Mutating a minibinder against an eL8/eL30/eS12/Gadd45 family protein

The starting design was a 73-residue helical minibinder that rested its second and third helices against a bacterial protein with a ribosomal protein eL8/eL30/eS12/Gadd45 domain. All structures and outcomes here are unverified predictions from a structural model, not measurements.

Target: MSLNQKIINLLTICTRAGKTVIGFDAVCAELKLKKVFCVLLASDISPKTKKEIDFYCEKAGVNALMTPIEKEEYGKYLGKQAAVIAVCDKGFADKFRSIVSQEEILK

Starting binder: MKERLKALIERMRRAAGGGYAAMLDYLEKMVDELETERERREAIRIINMIMSVIEDDPELMRIAREFNRVLNQ

The predicted pose of the binder on its target:
């Protein structure tokens, strides 16, 4: 199974469980509330948006994970394009981190 | 069917040692609400997605495969 499909499957389940927040403004708000355990970034996120989200993530002590999935592809599964997605559950966040790290090593 | 499926979810919770709590809560909710053939087919899709997530855990995979088998009866 491809890295992209593993990420999408986990994200689908995470969203169905009510544990995702989608979009820059909403994610930043959630980071301020300390309810975010990691943030997923689309591969085509703009440098400006990435710089801004990296700042908020660092301030909150949260990892931002670059993924190989583009905004439009996230849109197919989430119902709207997204450059930034917050994961609001520690267990899901740990698994996202493991999947992304493991596949990068094997590439 | 539901009784067996919920027993399998409980086995998954024990095997996961508290991990995947939100995922398993969603799965249990789906089983509780399972009434139609369409809902059964959706449950099959969900358990197959879950198996892709837990593929590195042999005990969870064994239980998930049994869950899938029960759904397909």
């Amino acid at each position: 199974m491809s890295l992209n499909q593993k990420i999408i499957n986990l994200l689908t389940i995470c969203t169905r469980a009510g544990k995702t927040v989608i979009g820059f403004d909403a994610v930043c708000a959630e980071l301020k509330l300390k309810k975010v355990f990691c943030v997923l970034l689309a591969s085509d996120i703009s440098p400006k948006t990435k710089k801004e989200i990296d700042f908020y993530c660092e301030k909150a002590g949260v990892n931002a994970l670059m993924t190989p999935i583009e905004k439009e592809e996230y849109g197919k599964y989430l119902g709207k394009q997204a450059a930034v997605i917050a994961v609001c559950d520690k267990g899901f966040a740990d698994k996202f981190r493991s999947i992304v790290s493991q596949e990068e090593i094997l590439k | 069917m539901k009784e067996r499926l919920k027993a399998l979810i409980e086995r998954m919770r024990r095997a996961a040692g508290g991990g995947y709590a939100a995922m398993l809560d969603y799965l249990e909710k789906m089983v509780d609400e399972l009434e139609t053939e369409r809902e059964r087919r959706e449950a099959i899709r969900i358990i197959n997605m879950i198996m892709s997530v837990i593929e590195d855990d042999p005990e969870l995979m064994r239980i998930a495969r049994e869950f899938n088998r029960v759904l397909n009866q």

The binder's M23, M49, I50 and V53 covered a largely hydrophobic patch formed by the target's L10, T12, I13 and F92. Polar contacts surrounded it. The binder's Y26 and E42 engaged the target's R16, its S52 hydrogen-bonded to the target's N9, and its E55 and D56 formed salt bridges with the target's K6 and K95, respectively. Every mutation below was in the binder, and each candidate was made from and compared with the current lead, initially the starting design.

The first candidate combined I46F, M49K and I54F. I46 had grazed the target's R16, M49 had covered its N9, T12 and I13, and I54 had no lasting contact. Bottom line on this set: much poorer predicted binding. The model could not place the binder reliably. Putting a charged lysine against the target's I13 was plausibly costly, though this candidate alone could not separate the mutations.

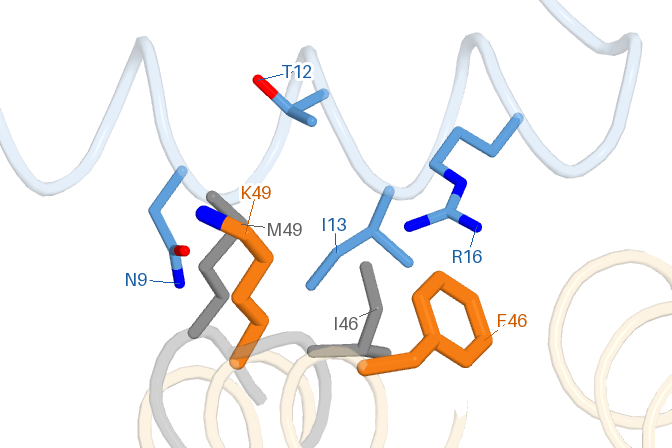
M49K and I46F near the target's N9, T12, I13 and R16, with old side chains gray, new ones orange and target residues blue. Only one of the repeated predictions is pictured each time, with dashes for its possible hydrogen bonds; the text follows the consensus of the predictions, so the two can differ.

Next came A22E and D56Q. A22 had sat against the target's K19 and F92, while D56 had paired with its K95. The way I see it, the pair was a large predicted loss for binding. No dependable complex emerged. Glutamate may have been too big and polar beside the target's F92, and neutral glutamine cannot form a salt bridge.

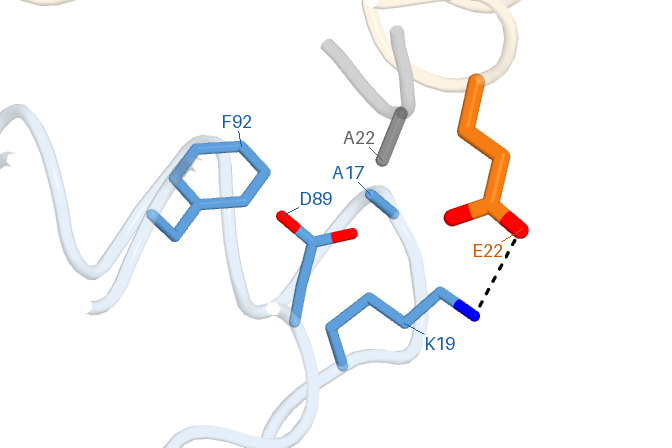
A22E beside the target's A17, K19, D89 and F92.

Another candidate joined A21S to I46F and I54F. Of the old residues, only I46 had reached the target, brushing R16. The predicted effect on binding, judged against the current lead, was an improvement, and all three were carried forward. F46 lay against the target's I13 and R16, F54 met its K95, and S21 stayed out of contact. The binder's Y20 also settled onto the target's G91 and F92. In exchange, M23 lost the target's F92, and Y26 lost both its hydrogen bond to the target's R16 and its contact with A17. Aromatic rings suit the long aliphatic stems of arginine and lysine, which may explain the gain. Both phenylalanines had been in the first candidate, so M49K became the likely culprit there.

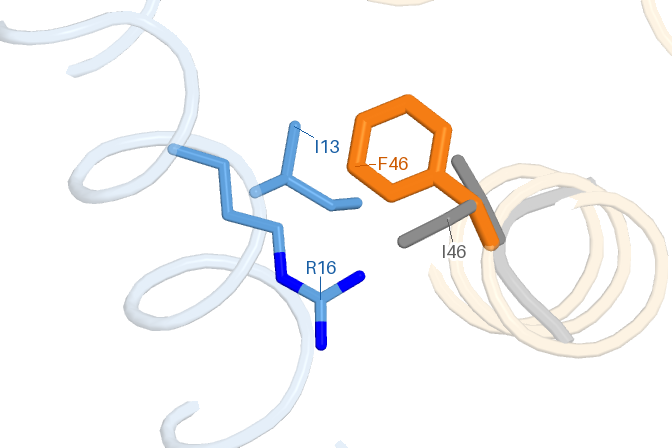
I46F with the target's I13 and R16.

E10A, in the first helix, was paired with G19S, in a loop. Neither old residue had held a contact with the target. The binder carrying them was predicted to outperform the current lead, and it took over. The new side chains made no lasting contact either, but M23 regained the target's F92. Any benefit was presumably indirect, perhaps because alanine favors a helix or serine restrains a loop.

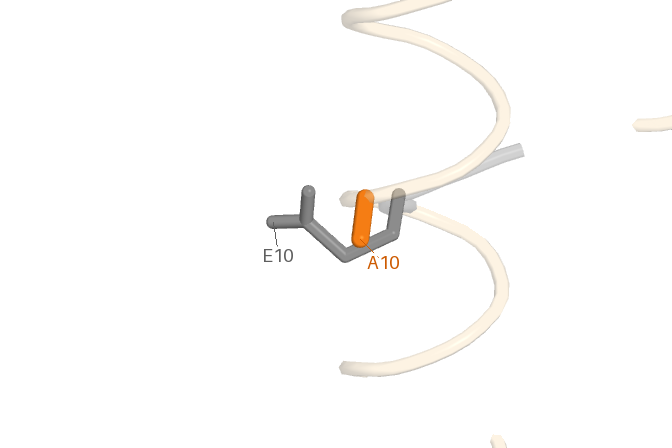
E10A, with no target residue close enough to draw.

Y20S, A22Q and F54Q followed. Y20 had covered the target's G91 and F92, A22 had touched its K19, and F54 its K95. With these in place, the binder was expected to bind the target far less readily. Its position became uncertain, probably because two aromatic surfaces disappeared while a small residue grew larger and polar.

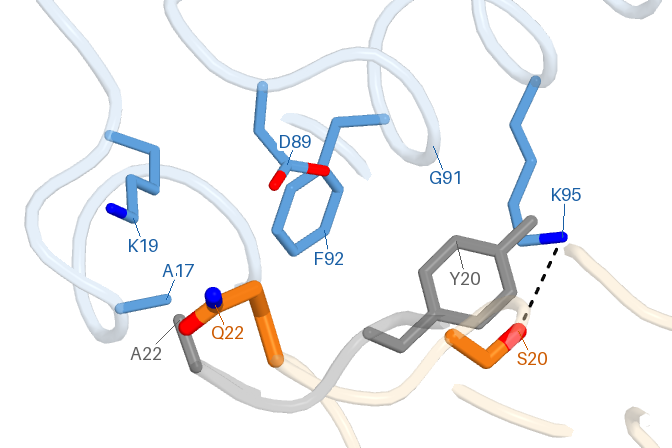
A22Q and Y20S among the target's A17, K19, D89, G91, F92 and K95.

The next candidate carried Y20F, S52T and F54W. Y20 had lain on the target's G91 and F92, S52 had touched its M1 and hydrogen-bonded to N9, and F54 had met its K95. The modelled interaction suffered badly. F20 kept the tyrosine's contacts, but T52 lost the hydrogen bond, both T52 and W54 only skimmed their partners, and V53 lost the target's N9. The extra bulk at 52 or 54 may have eased this end of the binder away.

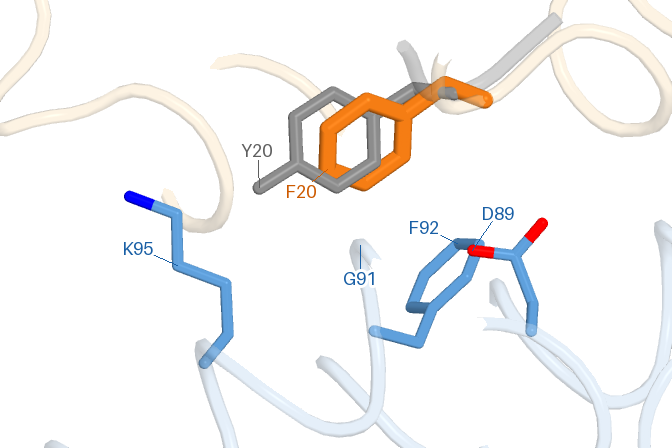
Y20F near the target's D89, G91, F92 and K95.

M23F, M49W and V53I altered the center. M23 had touched the target's I13 and F92, and M49 its N9, T12 and I13. V53 had contacted its N9, L10 and K95, with a backbone hydrogen bond to K95. Bottom line on this trio: far poorer predicted binding. The model found no convincing placement. All three replacements were hydrophobic but larger, so crowding seemed likely.

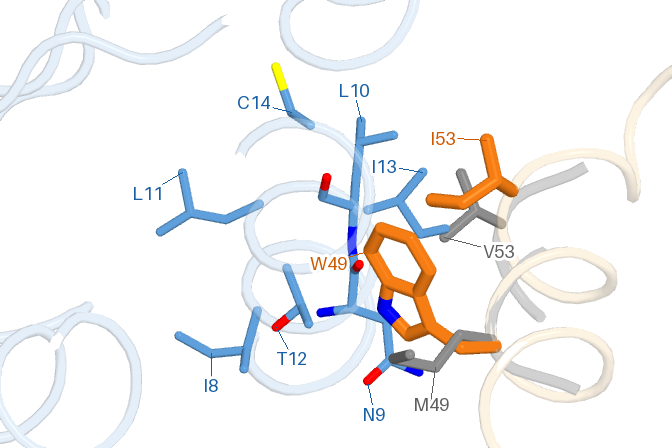
M49W and V53I overlaid on the earlier design's pose, beside target residues I8 through C14.

Then came R11E, Y26A and M49L. R11 had no regular partner, Y26 had leaned on the target's R16, and M49 on its N9, T12 and I13. As I read the prediction, this was a non-event for binding, and the current lead stayed. L49 kept the methionine's contacts, A26 grazed the target's R16 and A17, V53 gained its I13, and E11 remained out of contact. Leucine appeared to be a fair stand-in and the ring at 26 dispensable, although opposing effects could have cancelled.

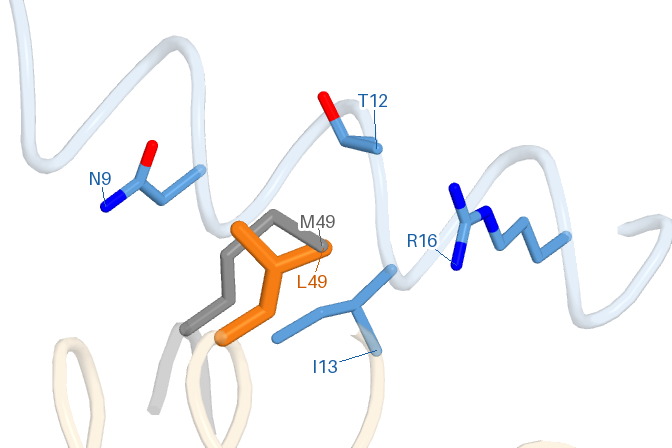
M49L against the target's N9, T12, I13 and R16.

Y20S returned alongside M49V and I50V. Y20 had covered the target's G91 and F92, M49 had spanned its N9, T12 and I13, and I50 had by now only brushed I13. The computed effect on binding, relative to the current lead, was a steep reduction. No trustworthy arrangement was found. Every side chain shrank, and valine may lack the reach that methionine and leucine had at 49.

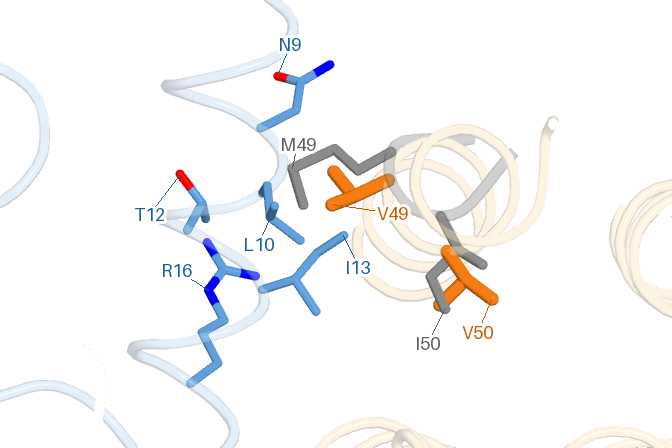
M49V and I50V overlaid on the earlier design's pose, near the target's N9, L10, T12, I13 and R16.

Another candidate combined M23D, V53L and F54L. M23 had rested on the target's I13 and F92, V53 on its N9, L10 and K95, and F54 on K95. This binder was predicted to fall far short of the current lead. It had no well-defined placement. Aspartate against a hydrophobic patch was the obvious suspect, but either leucine could also have fitted poorly.

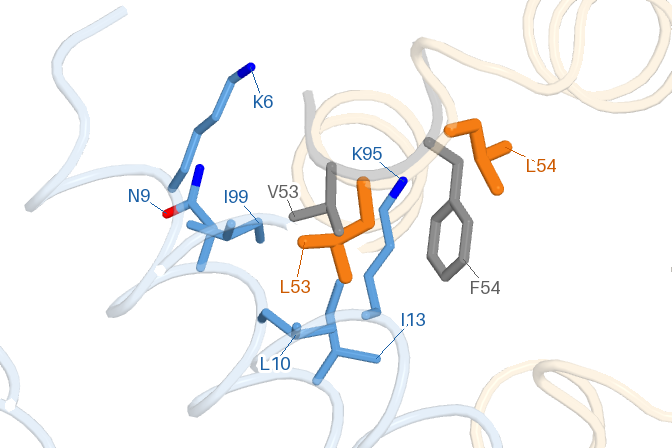
V53L and F54L overlaid on the earlier design's pose, with the target's K6, N9, L10, I13, K95 and I99.

Y26E, I44V and S52N came next. Y26 had contacted the target's R16, I44 had no lasting partner, and S52 had touched its M1 and hydrogen-bonded to N9. So modified, the binder was expected to bind much less readily. E26 formed a salt bridge with the target's R16, and M49 gained a backbone hydrogen bond to its N9. However, N52 kept only the target's M1, V53 lost N9, and V44 stayed out of contact. Disturbing the fit around the serine may have outweighed the new bonds.

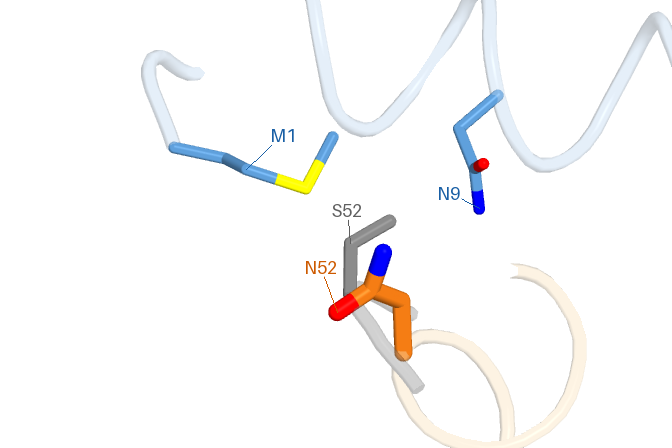
S52N beside the target's M1 and N9.

M23K, M49N and S52A were tried together. Both methionines had covered the target's I13, and S52 had hydrogen-bonded to its N9. The predicted interaction with the target suffered heavily. The model could not settle on a complex, plausibly because the hydrophobic center turned polar while the serine's hydroxyl vanished.

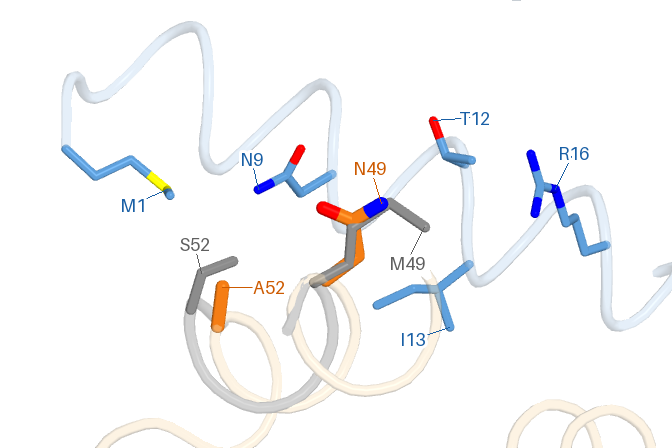
M49N and S52A overlaid on the earlier design's pose, near the target's M1, N9, T12, I13 and R16.

The following candidate had Y26H, S52K and D56N. The old residues had met the target's R16, its M1 and N9, and its K95, respectively. Bottom line on these: much weaker predicted binding. The placement was unreliable. Adding a lysine and removing an aspartate probably suited this positively charged surface poorly.

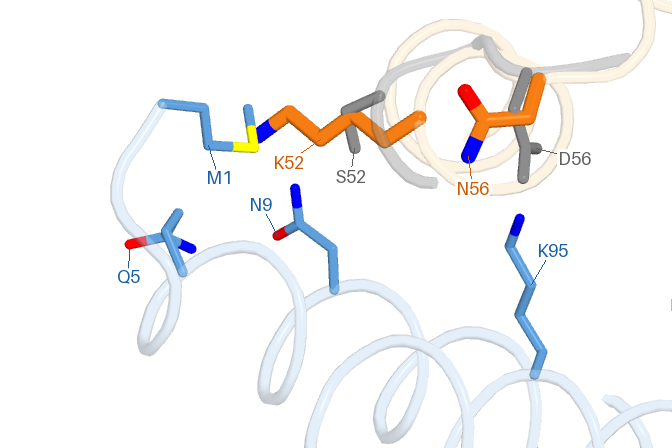
S52K and D56N overlaid on the earlier design's pose, with the target's M1, Q5, N9 and K95.

Y26D and V53E replaced a tyrosine lying on the target's R16 and a valine nestled among its N9, L10 and K95. The way I see it, they were a major predicted loss for binding. No credible complex resulted. Acids might seem to suit a basic target, but glutamate at 53 would probably be partly buried against the target's L10.

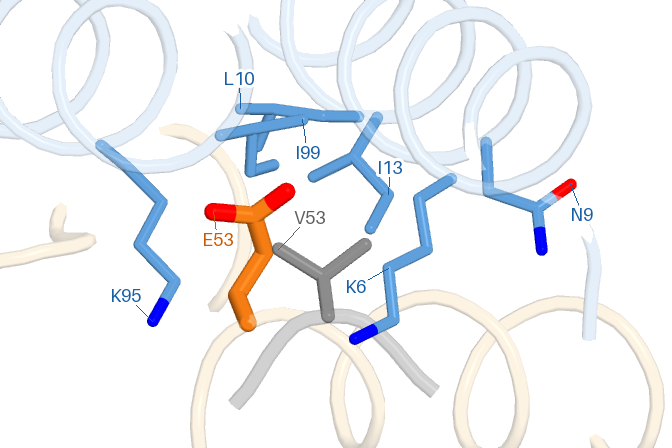
V53E overlaid on the earlier design's pose, among the target's K6, N9, L10, I13, K95 and I99.

M23K and V53I reappeared with F46Y. M23 had touched the target's I13 and F92, F46 its I13 and R16, and V53 its N9, L10 and K95. The modelled effect on binding, against the current lead, was a sharp reduction. The binder's position was left unresolved. Charge at 23 or crowding at 53 could explain that, so the tyrosine could not be judged separately.

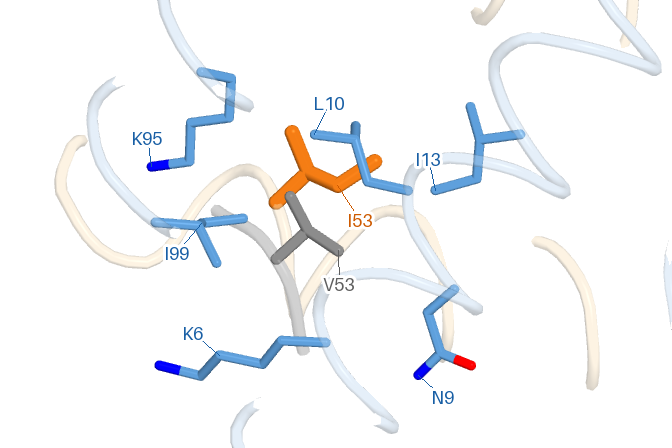
V53I overlaid on the earlier design's pose, near the target's K6, N9, L10, I13, K95 and I99.

Y20V, F46L and F54H changed residues that had covered the target's G91 and F92, its I13 and R16, and its K95, respectively. The binder carrying them was predicted to underperform the current lead by a wide margin. V20 lost contact, L46 kept only the target's I13, and H54 still met K95. A22 shifted from the target's K19 to F92, while V53 exchanged its N9 and K95 for K6. The smaller side chains seemed to let the binder slip.

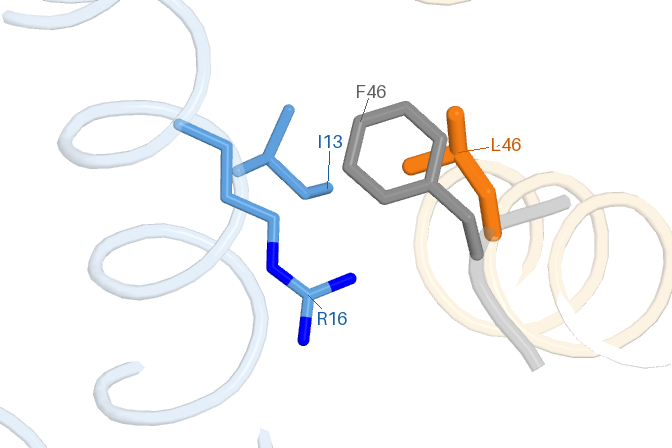
F46L beside the target's I13 and R16.

F46L was also combined with F54W and E55Q. F46 had spanned the target's I13 and R16, F54 had rested on its K95, and E55 had paired with K6. This version was expected to bind far less readily. L46 again missed the target's R16, W54 had no lasting contact, Q55 merely grazed K6, and V53 lost N9. Leucine probably covered too little, tryptophan again seemed a poor fit, and glutamine lacked the charge for a salt bridge.

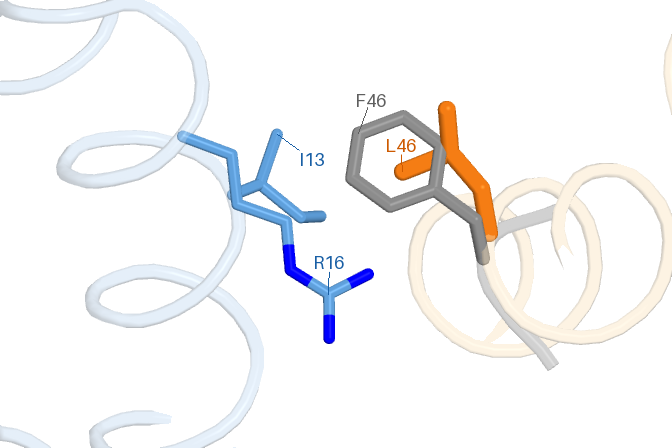
F46L with the target's I13 and R16.

E55Y and D56P replaced the acids that had paired with the target's K6 and K95. The computed interaction suffered greatly. The model gave no firm placement. Neither replacement could form a salt bridge, and proline may also have distorted the loop.

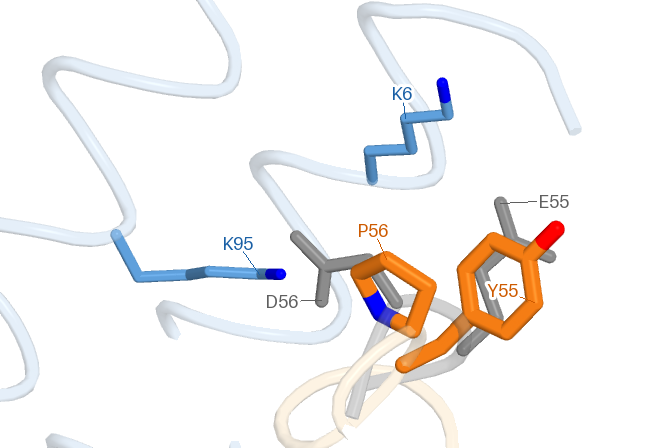
E55Y and D56P near the target's K6 and K95.

T36N, A43I and N68K changed a loop, the third helix and the fourth helix, at positions without lasting target contacts. Bottom line on this combination: improved predicted binding, making it the current lead. The new residues also stayed off the target, so the contacts did not explain the gain.

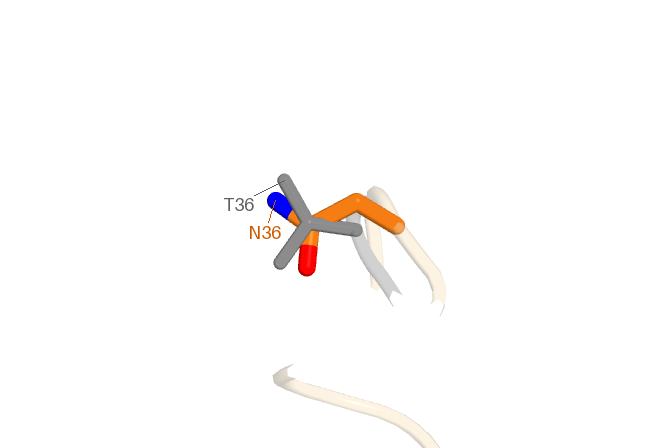
T36N, with no target residue near enough to draw.

That candidate was the best overall. It carried E10A, G19S, A21S, T36N, A43I, I46F, I54F and N68K, had a confidently modelled interface, and was predicted to bind far better than the start.

Final binder: MKERLKALIARMRRAAGGSYSAMLDYLEKMVDELENERERREIIRFINMIMSVFEDDPELMRIAREFKRVLNQ

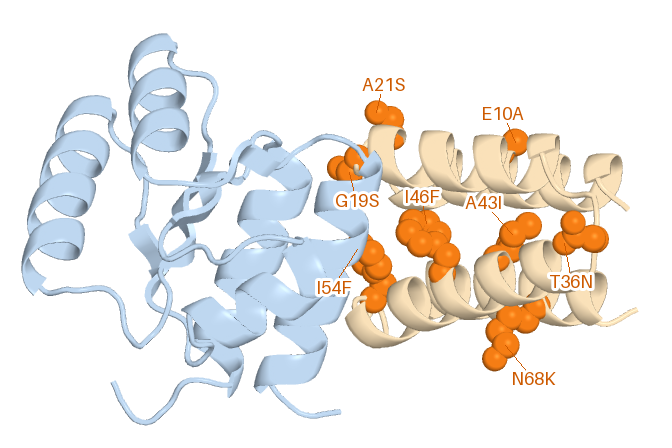
The final complex, with the target pale blue, the binder pale orange and side chains that differ from the start as orange spheres.

For this target, the predictions favored a closely fitted hydrophobic center: methionine at binder position 23 against the target's I13 and F92, methionine or possibly leucine at 49 over its T12 and I13, and valine at 53 by its L10. Around that, they favored aromatic rings, with Y20 on the target's G91 and F92, F46 across its I13 and R16, and F54 against its K95. They also favored a small A22 by the target's K19, S52 hydrogen-bonding to its N9, and acids at 55 and 56 for its K6 and K95.

The predictions disfavored candidates that put charge or much more bulk in the center, removed the ring at 20 or 46, placed tryptophan at 54, replaced S52 or neutralized the loop acids. Because mutations always came in groups, these preferences are inferences about individual positions. Positions away from the interface also deserve attention, since two predicted gains came entirely from changes there.